The target is the S1 motif domain of polyribonucleotide nucleotidyltransferase, an RNA-degrading enzyme, from Acinetobacter baumannii.

Target sequence: GKIYDGKVIRIVEFGAFVNIMPGTDGLLHISQISNERIANVTDVLKEGQEVKVQVQDVDNRGRIKLTMK

Starting antibody Fv: VH: QVQLVQSGAEVKKPGASVKVSCKAFGYTDAYYTDHWVRQAPGQGLEWVGWIEEVEGYTKYAQKFQGRVTMTRDTSISTAYMELSRLRSDDTAVYYCARLLVDEGLRGLYVWGQGTMVTVSS VL: DIQMTQSPSSVSASVGDRVTIACRASQDISNYLNWYQQRPGKAPQLLIYAADTLESGVPSRFSGSGSGTDFTLTINSLQPEDFATYYCQQSYRSPYTFGGGTKLEIK

A model of the two together, with the target as the first chain:
């Protein structure tokens, strides 16, 4: 439930890697950016952009999933 | 080390569909996409599309749009490519291959052995 | 779509020769350029990625160079096992298109 002030560090075709604290990155999947359909991540995000995100889930490999919704 | 093992050769008539499987053995810690690439006899490599492992999002080359469906079954570490309304020029070897997104510059670092799909009347 | 133009389409060379294969992208792809080797009857194998980085286990006689739109693969001191077809591929943006291939025949 906690909202982080994250920074977009890299954009890939299905999402963005976002740093939420020193040494900790998560994946913001394209489906989690907006309730509206997004054709390309680069239409709404750019590298270096600050975003507000929440941790949606941490998978069984410790990978952090983020959401903007 | 990851290995990709594909289903066996298929012979189909025009108008039919084919579904090729690609089972992964080994652990992949990084985020990845699984790609499908085909090669008609005596021809070059042609990219078909990819499926990502997080939510199953896909991208397809435009010429296959509407005829190809890529899916995953995470419980058995298997990706699938289904191609419908087959025609003779779909005759090709179909490869699956993996790209590690976290190592985004690395390209398709592991390939399956290929699945021959022959479409003939 | 990004077109990848590869030349020559075939080359014949002797063991010990130096061979250079060119690949040109229709737009700037930075260093998102991969090279694959495909031996007859086998799946392709990754040879070079990021334009100039050798994949693990690839002999040092292989090298890549270039960025932007113009890239080359060089094989120094050609060996009999280098008989194969070589493909470039961009991984900058979907569709991840391949060059048309270069068939290397050993005299």
């Amino acid at each position: 439930g906690k909202i982080y002030d994250g920074k977009v560090i890299r954009i890939v075709e299905f999402g963005a890697f976002v740093n939420i604290m020193p040494g900790t990155d998560g994946l913001l999947h394209i489906s989690q950016i907006s309730n509206e359909r997004i054709a390309n991540v680069t239409d709404v995000l750019k590298e270096g952009q600050e975003v507000k995100v929440q941790v949606q889930d941490v998978d069984n490999r410790g990978r952090i999933k983020l959401t903007m919704k | 080390q990851v290995q990709l093992v594909q289903s066996g050769a298929e012979v189909k008539k025009p108008g039919a569909s084919v579904k090729v499987s690609c089972k992964a053995f080994g652990y992949t810690d990084a985020y990845y996409t699984d790609h499908w690439v085909r090669q008609a006899p005596g021809q070059g490599l042609e990219w078909v599309g990819w499926i990502e492992e997080v939510e199953g999002y896909t991208k397809y080359a435009q010429k296959f749009q509407g005829r190809v469906t890529m899916t995953r079954d995470t419980s058995i570490s298997t990706a699938y490519m289904e191609l419908s309304r087959l025609r003779s020029d779909d005759t090709a070897v179909y490869y699956c291959a993996r790209l590690l997104v976290d190592e985004g510059l690395r390209g398709l670092y592991v390939w399956g052995q290929g699945t021959m799909v022959t479409v003939s009347s | 779509d990004i077109q990848m133009t590869q030349s020559p389409s075939s080359v014949s060379a002797s063991v010990g020769d130096r061979v250079t294969i060119a690949c040109r992208a229709s737009q700037d792809i930075s260093n998102y350029l991969n090279w694959y080797q495909q031996r007859p009857g086998k799946a392709p194998q990754l040879l070079i990625y990021a334009a100039d980085t050798l994949e693990s286990g690839v002999p040092s006689r292989f090298s890549g160079s270039g960025s932007g739109t113009d890239f080359t693969l060089t094989i120094n001191s050609l060996q009999p096992e280098d008989f194969a077809t070589y493909y470039c591929q961009q991984s900058y943006r979907s569709p991840y298109t391949f060059g048309g291939g270069t068939k290397l025949e050993i005299k």

The site centres on the target's hydrophobic Phe14, Phe17 and Leu27, bordered by Glu13, His29 and the basic Arg10, Arg61 and Arg63. Antibody residues are marked heavy or light and numbered sequentially along each chain; unmarked residues belong to the target. All structures and binding effects here are computed predictions, not measurements.

## Step 1: Heavy 31 and 54, light 94

Problem: Heavy Tyr31 touches Phe17, Leu27 and Arg63, heavy Val54 meets Leu27 and His29, and light Ser94 hydrogen-bonds to Glu13. Is binding preserved in the heavy Tyr31Phe + heavy Val54Ile + light Ser94Val variant?

Solution: No, predicted binding is reduced, and the start remains the running best. Both new heavy residues reach Lys65, but Glu13 loses its hydrogen bonds to light 94 and heavy Trp50, which may outweigh the added packing.

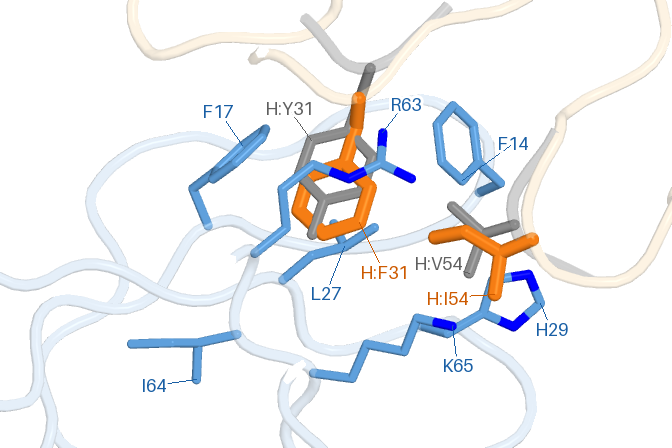
Heavy Tyr31Phe + Val54Ile near Phe17, Leu27 and Lys65, with old side chains gray, new ones orange and target residues blue. Throughout, dashed lines are the polar contacts of just the one model drawn; some don't hold up in repeat predictions, and the text doesn't count them.

## Step 2: Heavy 57, light 94

Problem: Heavy Tyr57 rests against Ile30, and light Ser94 bonds to Glu13. If I introduce heavy Tyr57Arg + light Ser94Thr, does binding go down?

Solution: Yes, predicted binding drops sharply. The arginine touches His29 and Ile30 but sits near the similarly charged Arg37, while Glu13 loses hydrogen bonds to both chains. Either could contribute.

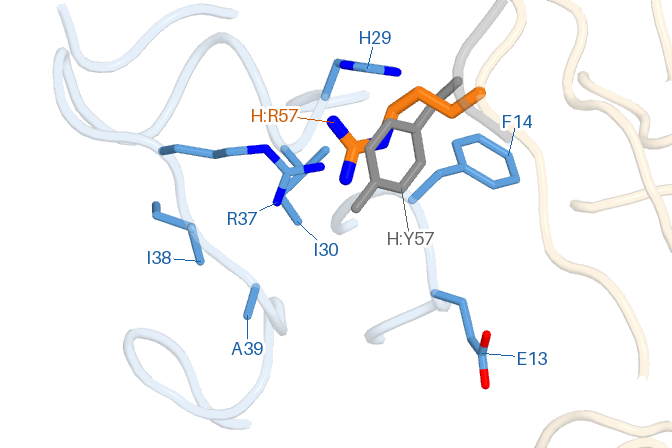
Heavy Tyr57Arg beside His29, Ile30 and Arg37.

## Step 3: Heavy 33 and 107

Problem: Heavy Thr33 touches Phe14, while heavy Gly107 has no stable contact. Imagine a version differing only by heavy Thr33Ala + Gly107Ile. How would its affinity compare?

Solution: Predicted affinity is higher, making this the running best. The alanine still meets Phe14, the isoleucine reaches Arg10, and the antibody shifts, with heavy His35 now hydrogen-bonding to Glu13. The smaller alanine may allow a closer fit, though neither change is tested alone.

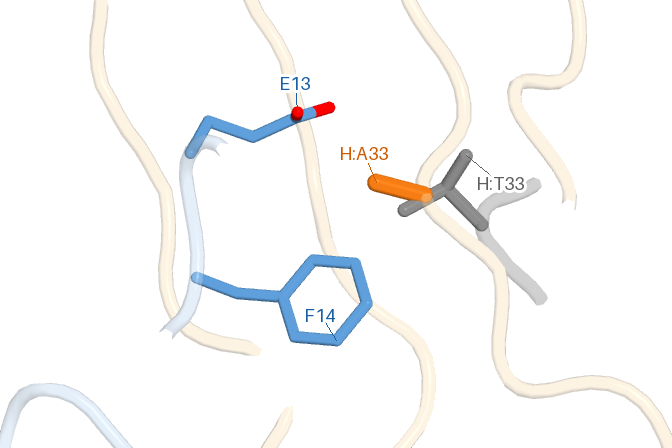
Heavy Thr33Ala beside Glu13 and Phe14.

## Step 4: Heavy 33 and 99

Problem: Heavy Ala33 sits against Phe14, and heavy Leu99 grazes Val12 and Glu13. Does the heavy Ala33Glu + Leu99Thr variant preserve binding?

Solution: No, modelled binding is greatly reduced. The threonine makes no lasting contact, and the glutamate lies near Glu13, which parts from heavy His35 as the antibody shifts. Crowding and charge repulsion are plausible causes.

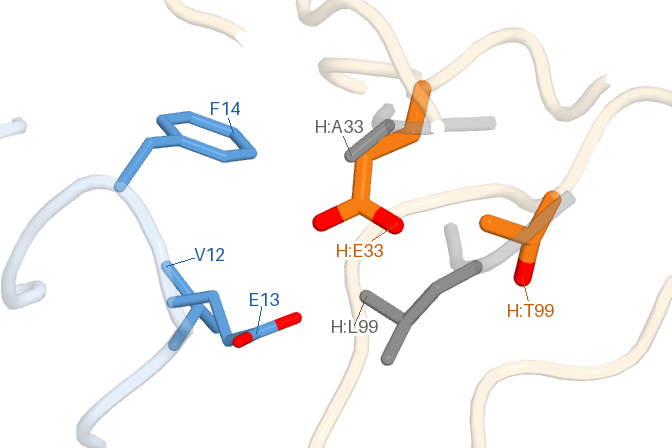
Heavy Ala33Glu + Leu99Thr near Val12, Glu13 and Phe14.

## Step 5: Heavy 33 and 101

Problem: Heavy Ala33 contacts Phe14, and heavy Val101 contacts Phe17. If I make heavy Ala33Gln + Val101Ile, does binding fall?

Solution: Yes, it is predicted to fall steeply. Both contacts survive and the isoleucine adds Val12, but heavy His35 again loses Glu13. Glutamine is neutral, so bulk at heavy 33 may be enough to disturb the fit.

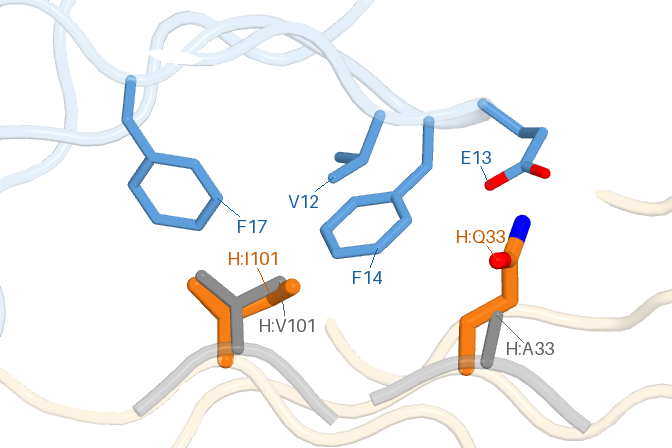
Heavy Ala33Gln + Val101Ile with Val12, Glu13, Phe14 and Phe17.

## Step 6: Heavy 52 and 53

Problem: Heavy Glu52 lies against Phe14 and His29, and heavy Glu53 forms salt bridges with Arg61 and Arg63. How would a version with heavy Glu52Leu + Glu53Ile compare with the running best?

Solution: Its computed affinity is much lower. The leucine keeps only Phe14, and the isoleucine finds no steady partner. Removing the acid that pairs with the target's arginines probably contributes.

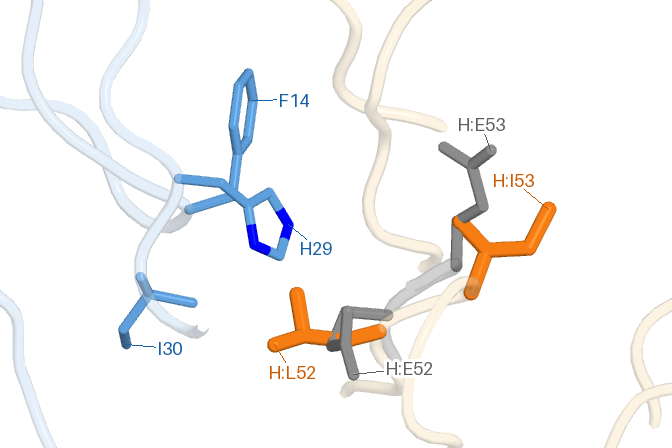
Heavy Glu52Leu + Glu53Ile near Phe14, His29 and Ile30, with the old binder overlaid on the new pose.

## Step 7: Heavy 33

Problem: Heavy Ala33 presents just a methyl group to Phe14. Is binding preserved with heavy Ala33Lys?

Solution: No, predicted binding is far weaker, even though the lysine keeps Phe14 and forms a salt bridge with Glu13. The antibody shifts, separating heavy His35 from Glu13 and heavy Tyr31 from Phe14. This lone change suggests that small size matters more here than complementary charge.

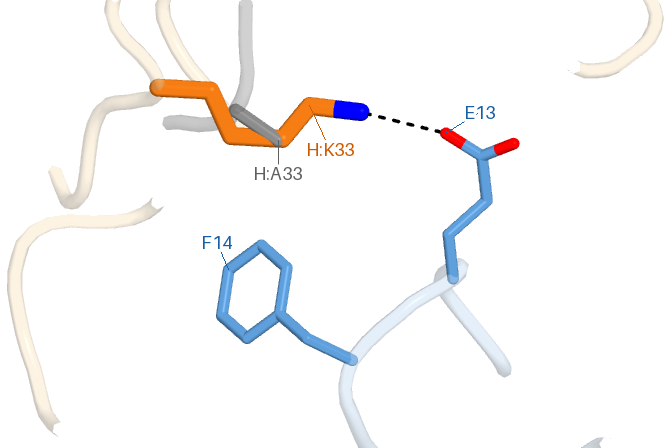
Heavy Ala33Lys next to Glu13 and Phe14.

## Step 8: Heavy 52 and 105, light 94

Problem: Heavy Glu52 touches Phe14 and His29, and heavy Leu105 touches Ile9, Arg10 and Phe17. Backbone hydrogen bonds join heavy Leu105 to Arg10 and light Ser94 to Asn40. If I introduce heavy Glu52Thr + heavy Leu105Trp + light Ser94Tyr, does binding go down?

Solution: Yes, it drops heavily in the prediction. The threonine disengages, the tryptophan lies toward Asp25 and Leu27, and those backbone bonds vanish along with heavy Glu53's salt bridges. The larger rings may fit poorly, but no single change can be blamed.

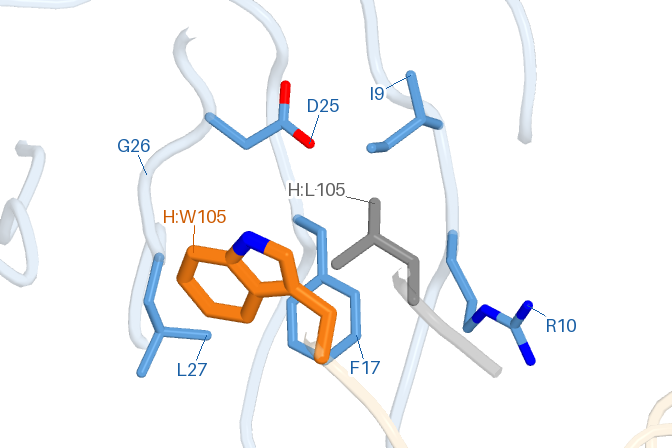
Heavy Leu105Trp among Ile9, Arg10, Phe17, Asp25 and Leu27.

## Step 9: Light 92

Problem: Light Tyr92 leans on Thr42 and hydrogen-bonds to it through the backbone. Imagine changing only light Tyr92Ser. How would affinity compare?

Solution: Predicted affinity is comparable, and the change is not kept. The packing goes but the backbone bond stays, suggesting that the ring adds little.

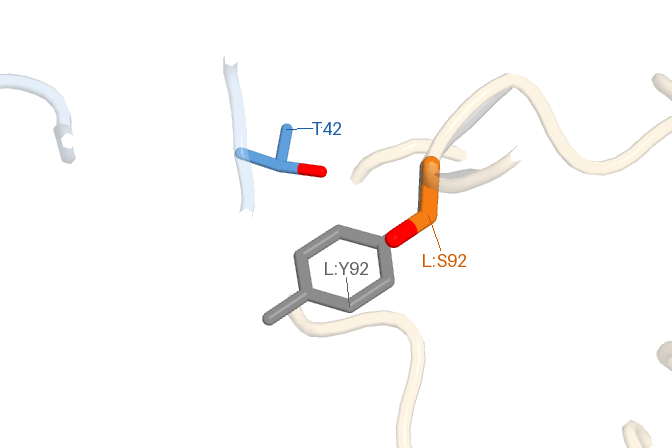
Light Tyr92Ser beside Thr42.

## Step 10: Heavy 53 and 57

Problem: Heavy Glu53 pairs with Arg61 and Arg63, and heavy Tyr57 meets Ile30. Is binding maintained in the heavy Glu53Trp + Tyr57Asp variant?

Solution: No, computed binding is reduced. The aspartate gains a salt bridge with Arg37, but the tryptophan makes no stable contact. The new charge pair apparently cannot make up for the lost salt bridges and packing.

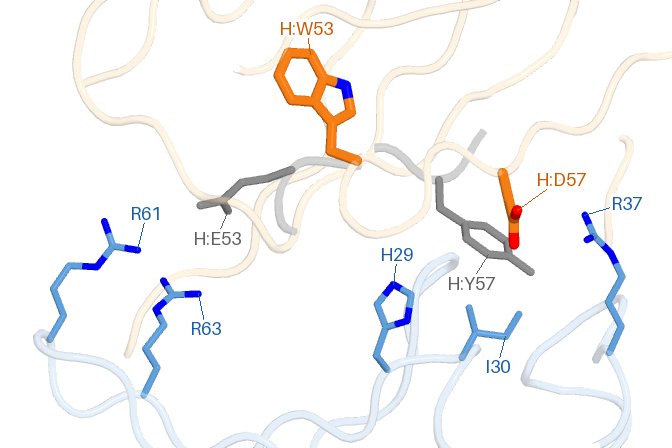
Heavy Glu53Trp + Tyr57Asp with Ile30, Arg37, Arg61 and Arg63.

## Step 11: Heavy 52

Problem: Heavy Glu52 touches Phe14 and His29. If I shorten it with heavy Glu52Asp, does binding decline?

Solution: No, predicted binding goes up, and this becomes the running best. Aspartate keeps both contacts and hydrogen-bonds to His29, while heavy Glu55 gains a bond to Ser31. The shorter side chain probably places the same charge better against the histidine.

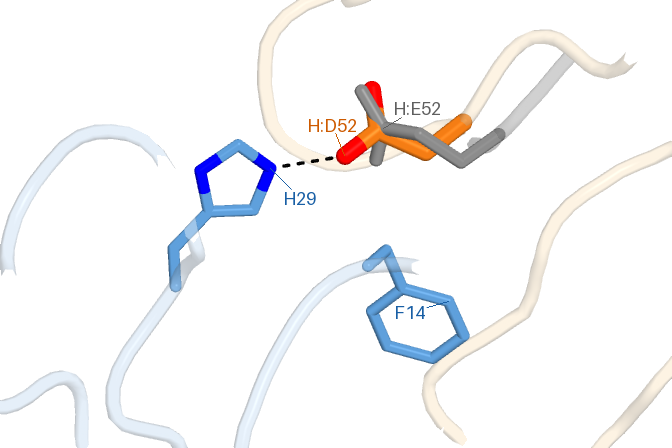
Heavy Glu52Asp beside Phe14 and His29.

## Step 12: Heavy 31, 54 and 56

Problem: Heavy Tyr31 contacts Phe14, Phe17, Leu27 and Arg63 and hydrogen-bonds to the Ile64 backbone. Heavy Val54 touches His29, and heavy Gly56 has no steady partner. How would affinity compare with heavy Tyr31Phe + Val54Ile + Gly56Asn in place?

Solution: Modelled affinity is higher, and all three changes join the running best. The phenylalanine gives up the Ile64 bond but reaches Lys65, the isoleucine adds Phe14 and Leu27, and the asparagine makes no lasting contact. Fuller hydrophobic packing is a likely reason. The first two changes also appear in the losing step 1, but on a different background and alongside light Ser94Val.

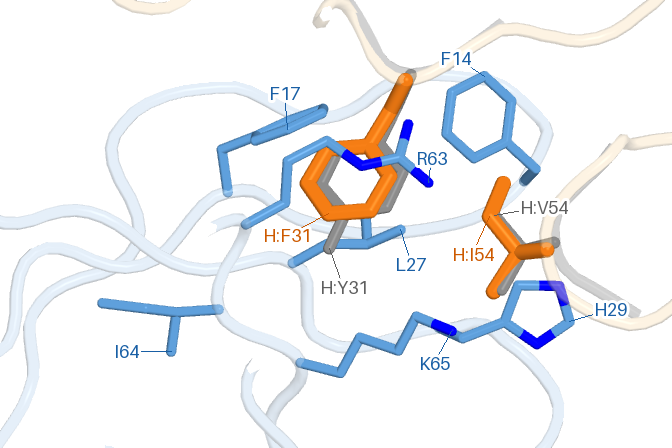
Heavy Tyr31Phe + Val54Ile near Phe14, Leu27, Ile64 and Lys65.

## Step 13: Heavy 99

Problem: Heavy Leu99 only brushes Val12, Glu13 and Phe14. Is binding preserved in the heavy Leu99Ile variant?

Solution: Yes, predicted binding is essentially preserved, and the leucine stays. Isoleucine sits more snugly against Val12 and Glu13, perhaps offset by heavy Tyr27 losing Arg61.

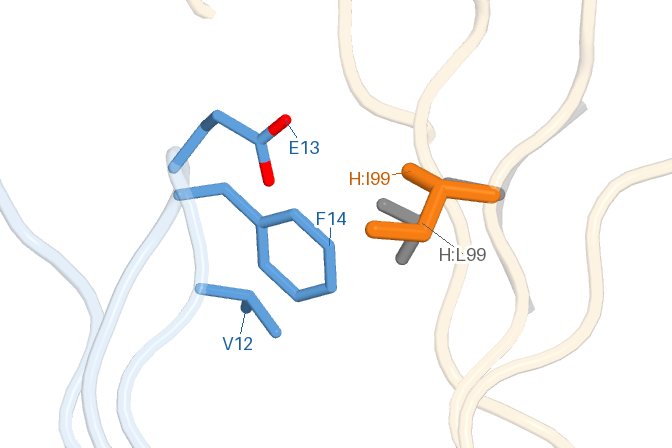
Heavy Leu99Ile near Val12, Glu13 and Phe14.

## Step 14: Heavy 28

Problem: Heavy Thr28 hydrogen-bonds to Arg61 through its backbone. If I introduce heavy Thr28Gln, does binding go down?

Solution: No, it is predicted to hold steady, and the running best is unchanged. Glutamine makes the same backbone bond, so the side chain seems to matter little.

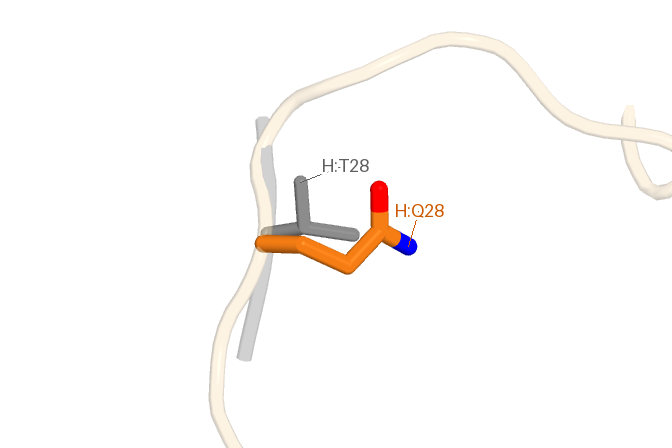
Heavy Thr28Gln, with no target residue near enough to draw.

## Step 15: Heavy 31 and 33, light 32

Problem: Heavy Phe31 spans the hydrophobic patch, Arg63 and Lys65, heavy Ala33 meets Phe14, and light Tyr32 touches Ile11 and Thr42. Picture a version with heavy Phe31Tyr + heavy Ala33Ile + light Tyr32Phe. How would its affinity compare?

Solution: Expected affinity is much lower. Most of those contacts persist, but heavy 31 loses Lys65, and hydrogen bonds from heavy Ala30 to Arg63 and heavy Glu55 to Ser31 disappear. Bulk at heavy 33 is again a suspect, though the contacts do not single it out.

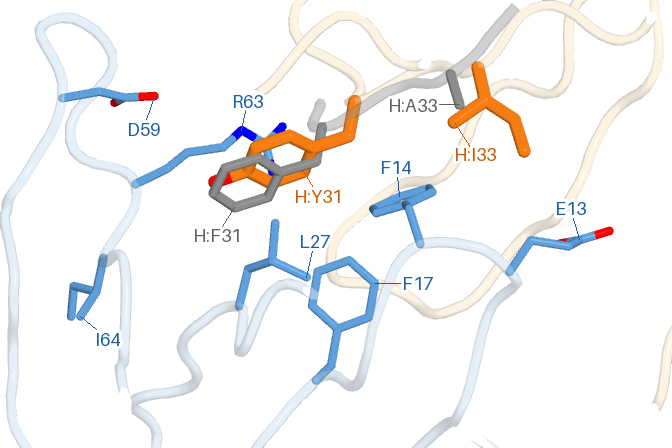
Heavy Phe31Tyr + Ala33Ile near Glu13, Phe14, Phe17 and Arg63.

## Step 16: Heavy 52 and 106

Problem: Heavy Asp52 hydrogen-bonds to His29, while heavy Arg106 has no consistent contact. Is binding preserved with heavy Asp52Met + Arg106Glu?

Solution: No, predicted binding is greatly reduced. The methionine touches Phe14 and Ile30 without bonding to His29, the glutamate only skims Arg10, and heavy Ile54 loses Phe14 and Leu27. A long nonpolar side chain seems a poor substitute for the short acid, although the charge reversal may also matter.

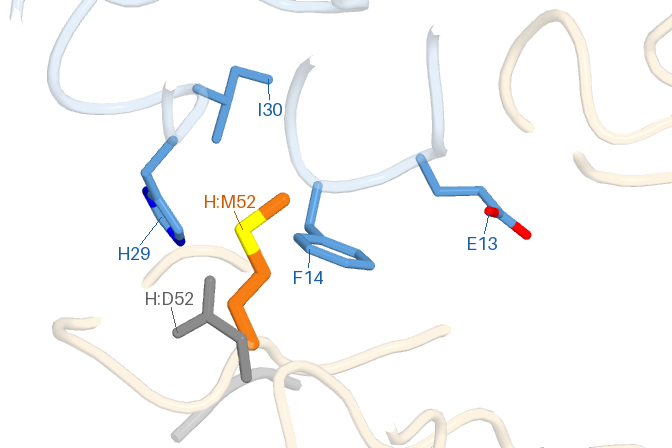
Heavy Asp52Met near Phe14, His29 and Ile30, with the old binder overlaid on the new pose.

## The resulting design

The best design comes from step 12 and carries heavy Tyr31Phe + Thr33Ala + Glu52Asp + Val54Ile + Gly56Asn + Gly107Ile. It is predicted to bind far better than the start, with a confidently modelled interface.

Final sequence: VH: QVQLVQSGAEVKKPGASVKVSCKAFGYTDAFYADHWVRQAPGQGLEWVGWIDEIENYTKYAQKFQGRVTMTRDTSISTAYMELSRLRSDDTAVYYCARLLVDEGLRILYVWGQGTMVTVSS VL: DIQMTQSPSSVSASVGDRVTIACRASQDISNYLNWYQQRPGKAPQLLIYAADTLESGVPSRFSGSGSGTDFTLTINSLQPEDFATYYCQQSYRSPYTFGGGTKLEIK

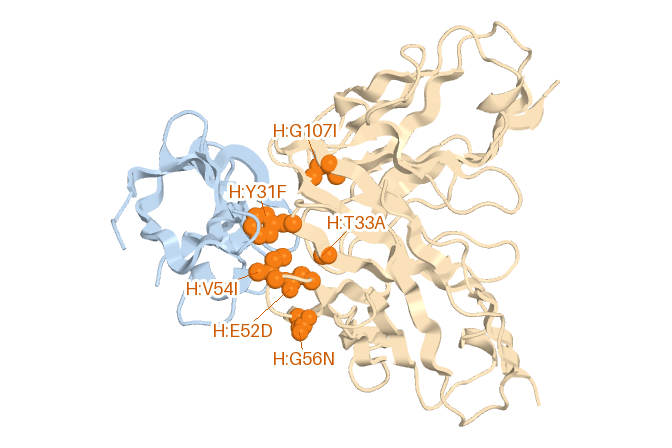
The final complex, with the target pale blue, the antibody pale orange and side chains that differ from the start as orange spheres.

## What this target wants

The predictions favor hydrophobic cover over Phe14, Phe17 and Leu27, supplied by heavy Phe31, Trp50, Ile54, Val101 and Leu105, with a small alanine at heavy 33. Around that core they favor well-placed acids: aspartate at heavy 52 for His29, the only gain traced to a single change, and glutamate at heavy 53 for Arg63. Heavy 28 and light 92, which bond through their backbones, tolerate the replacements tried, as does heavy 99.

Above all, the predictions argue against enlarging heavy 33, whatever the charge. They also disfavor hydrophobic replacements at heavy 52 and 53 and the tested replacements of heavy Tyr57, heavy Leu105 and light Ser94, although that evidence comes only from combined changes.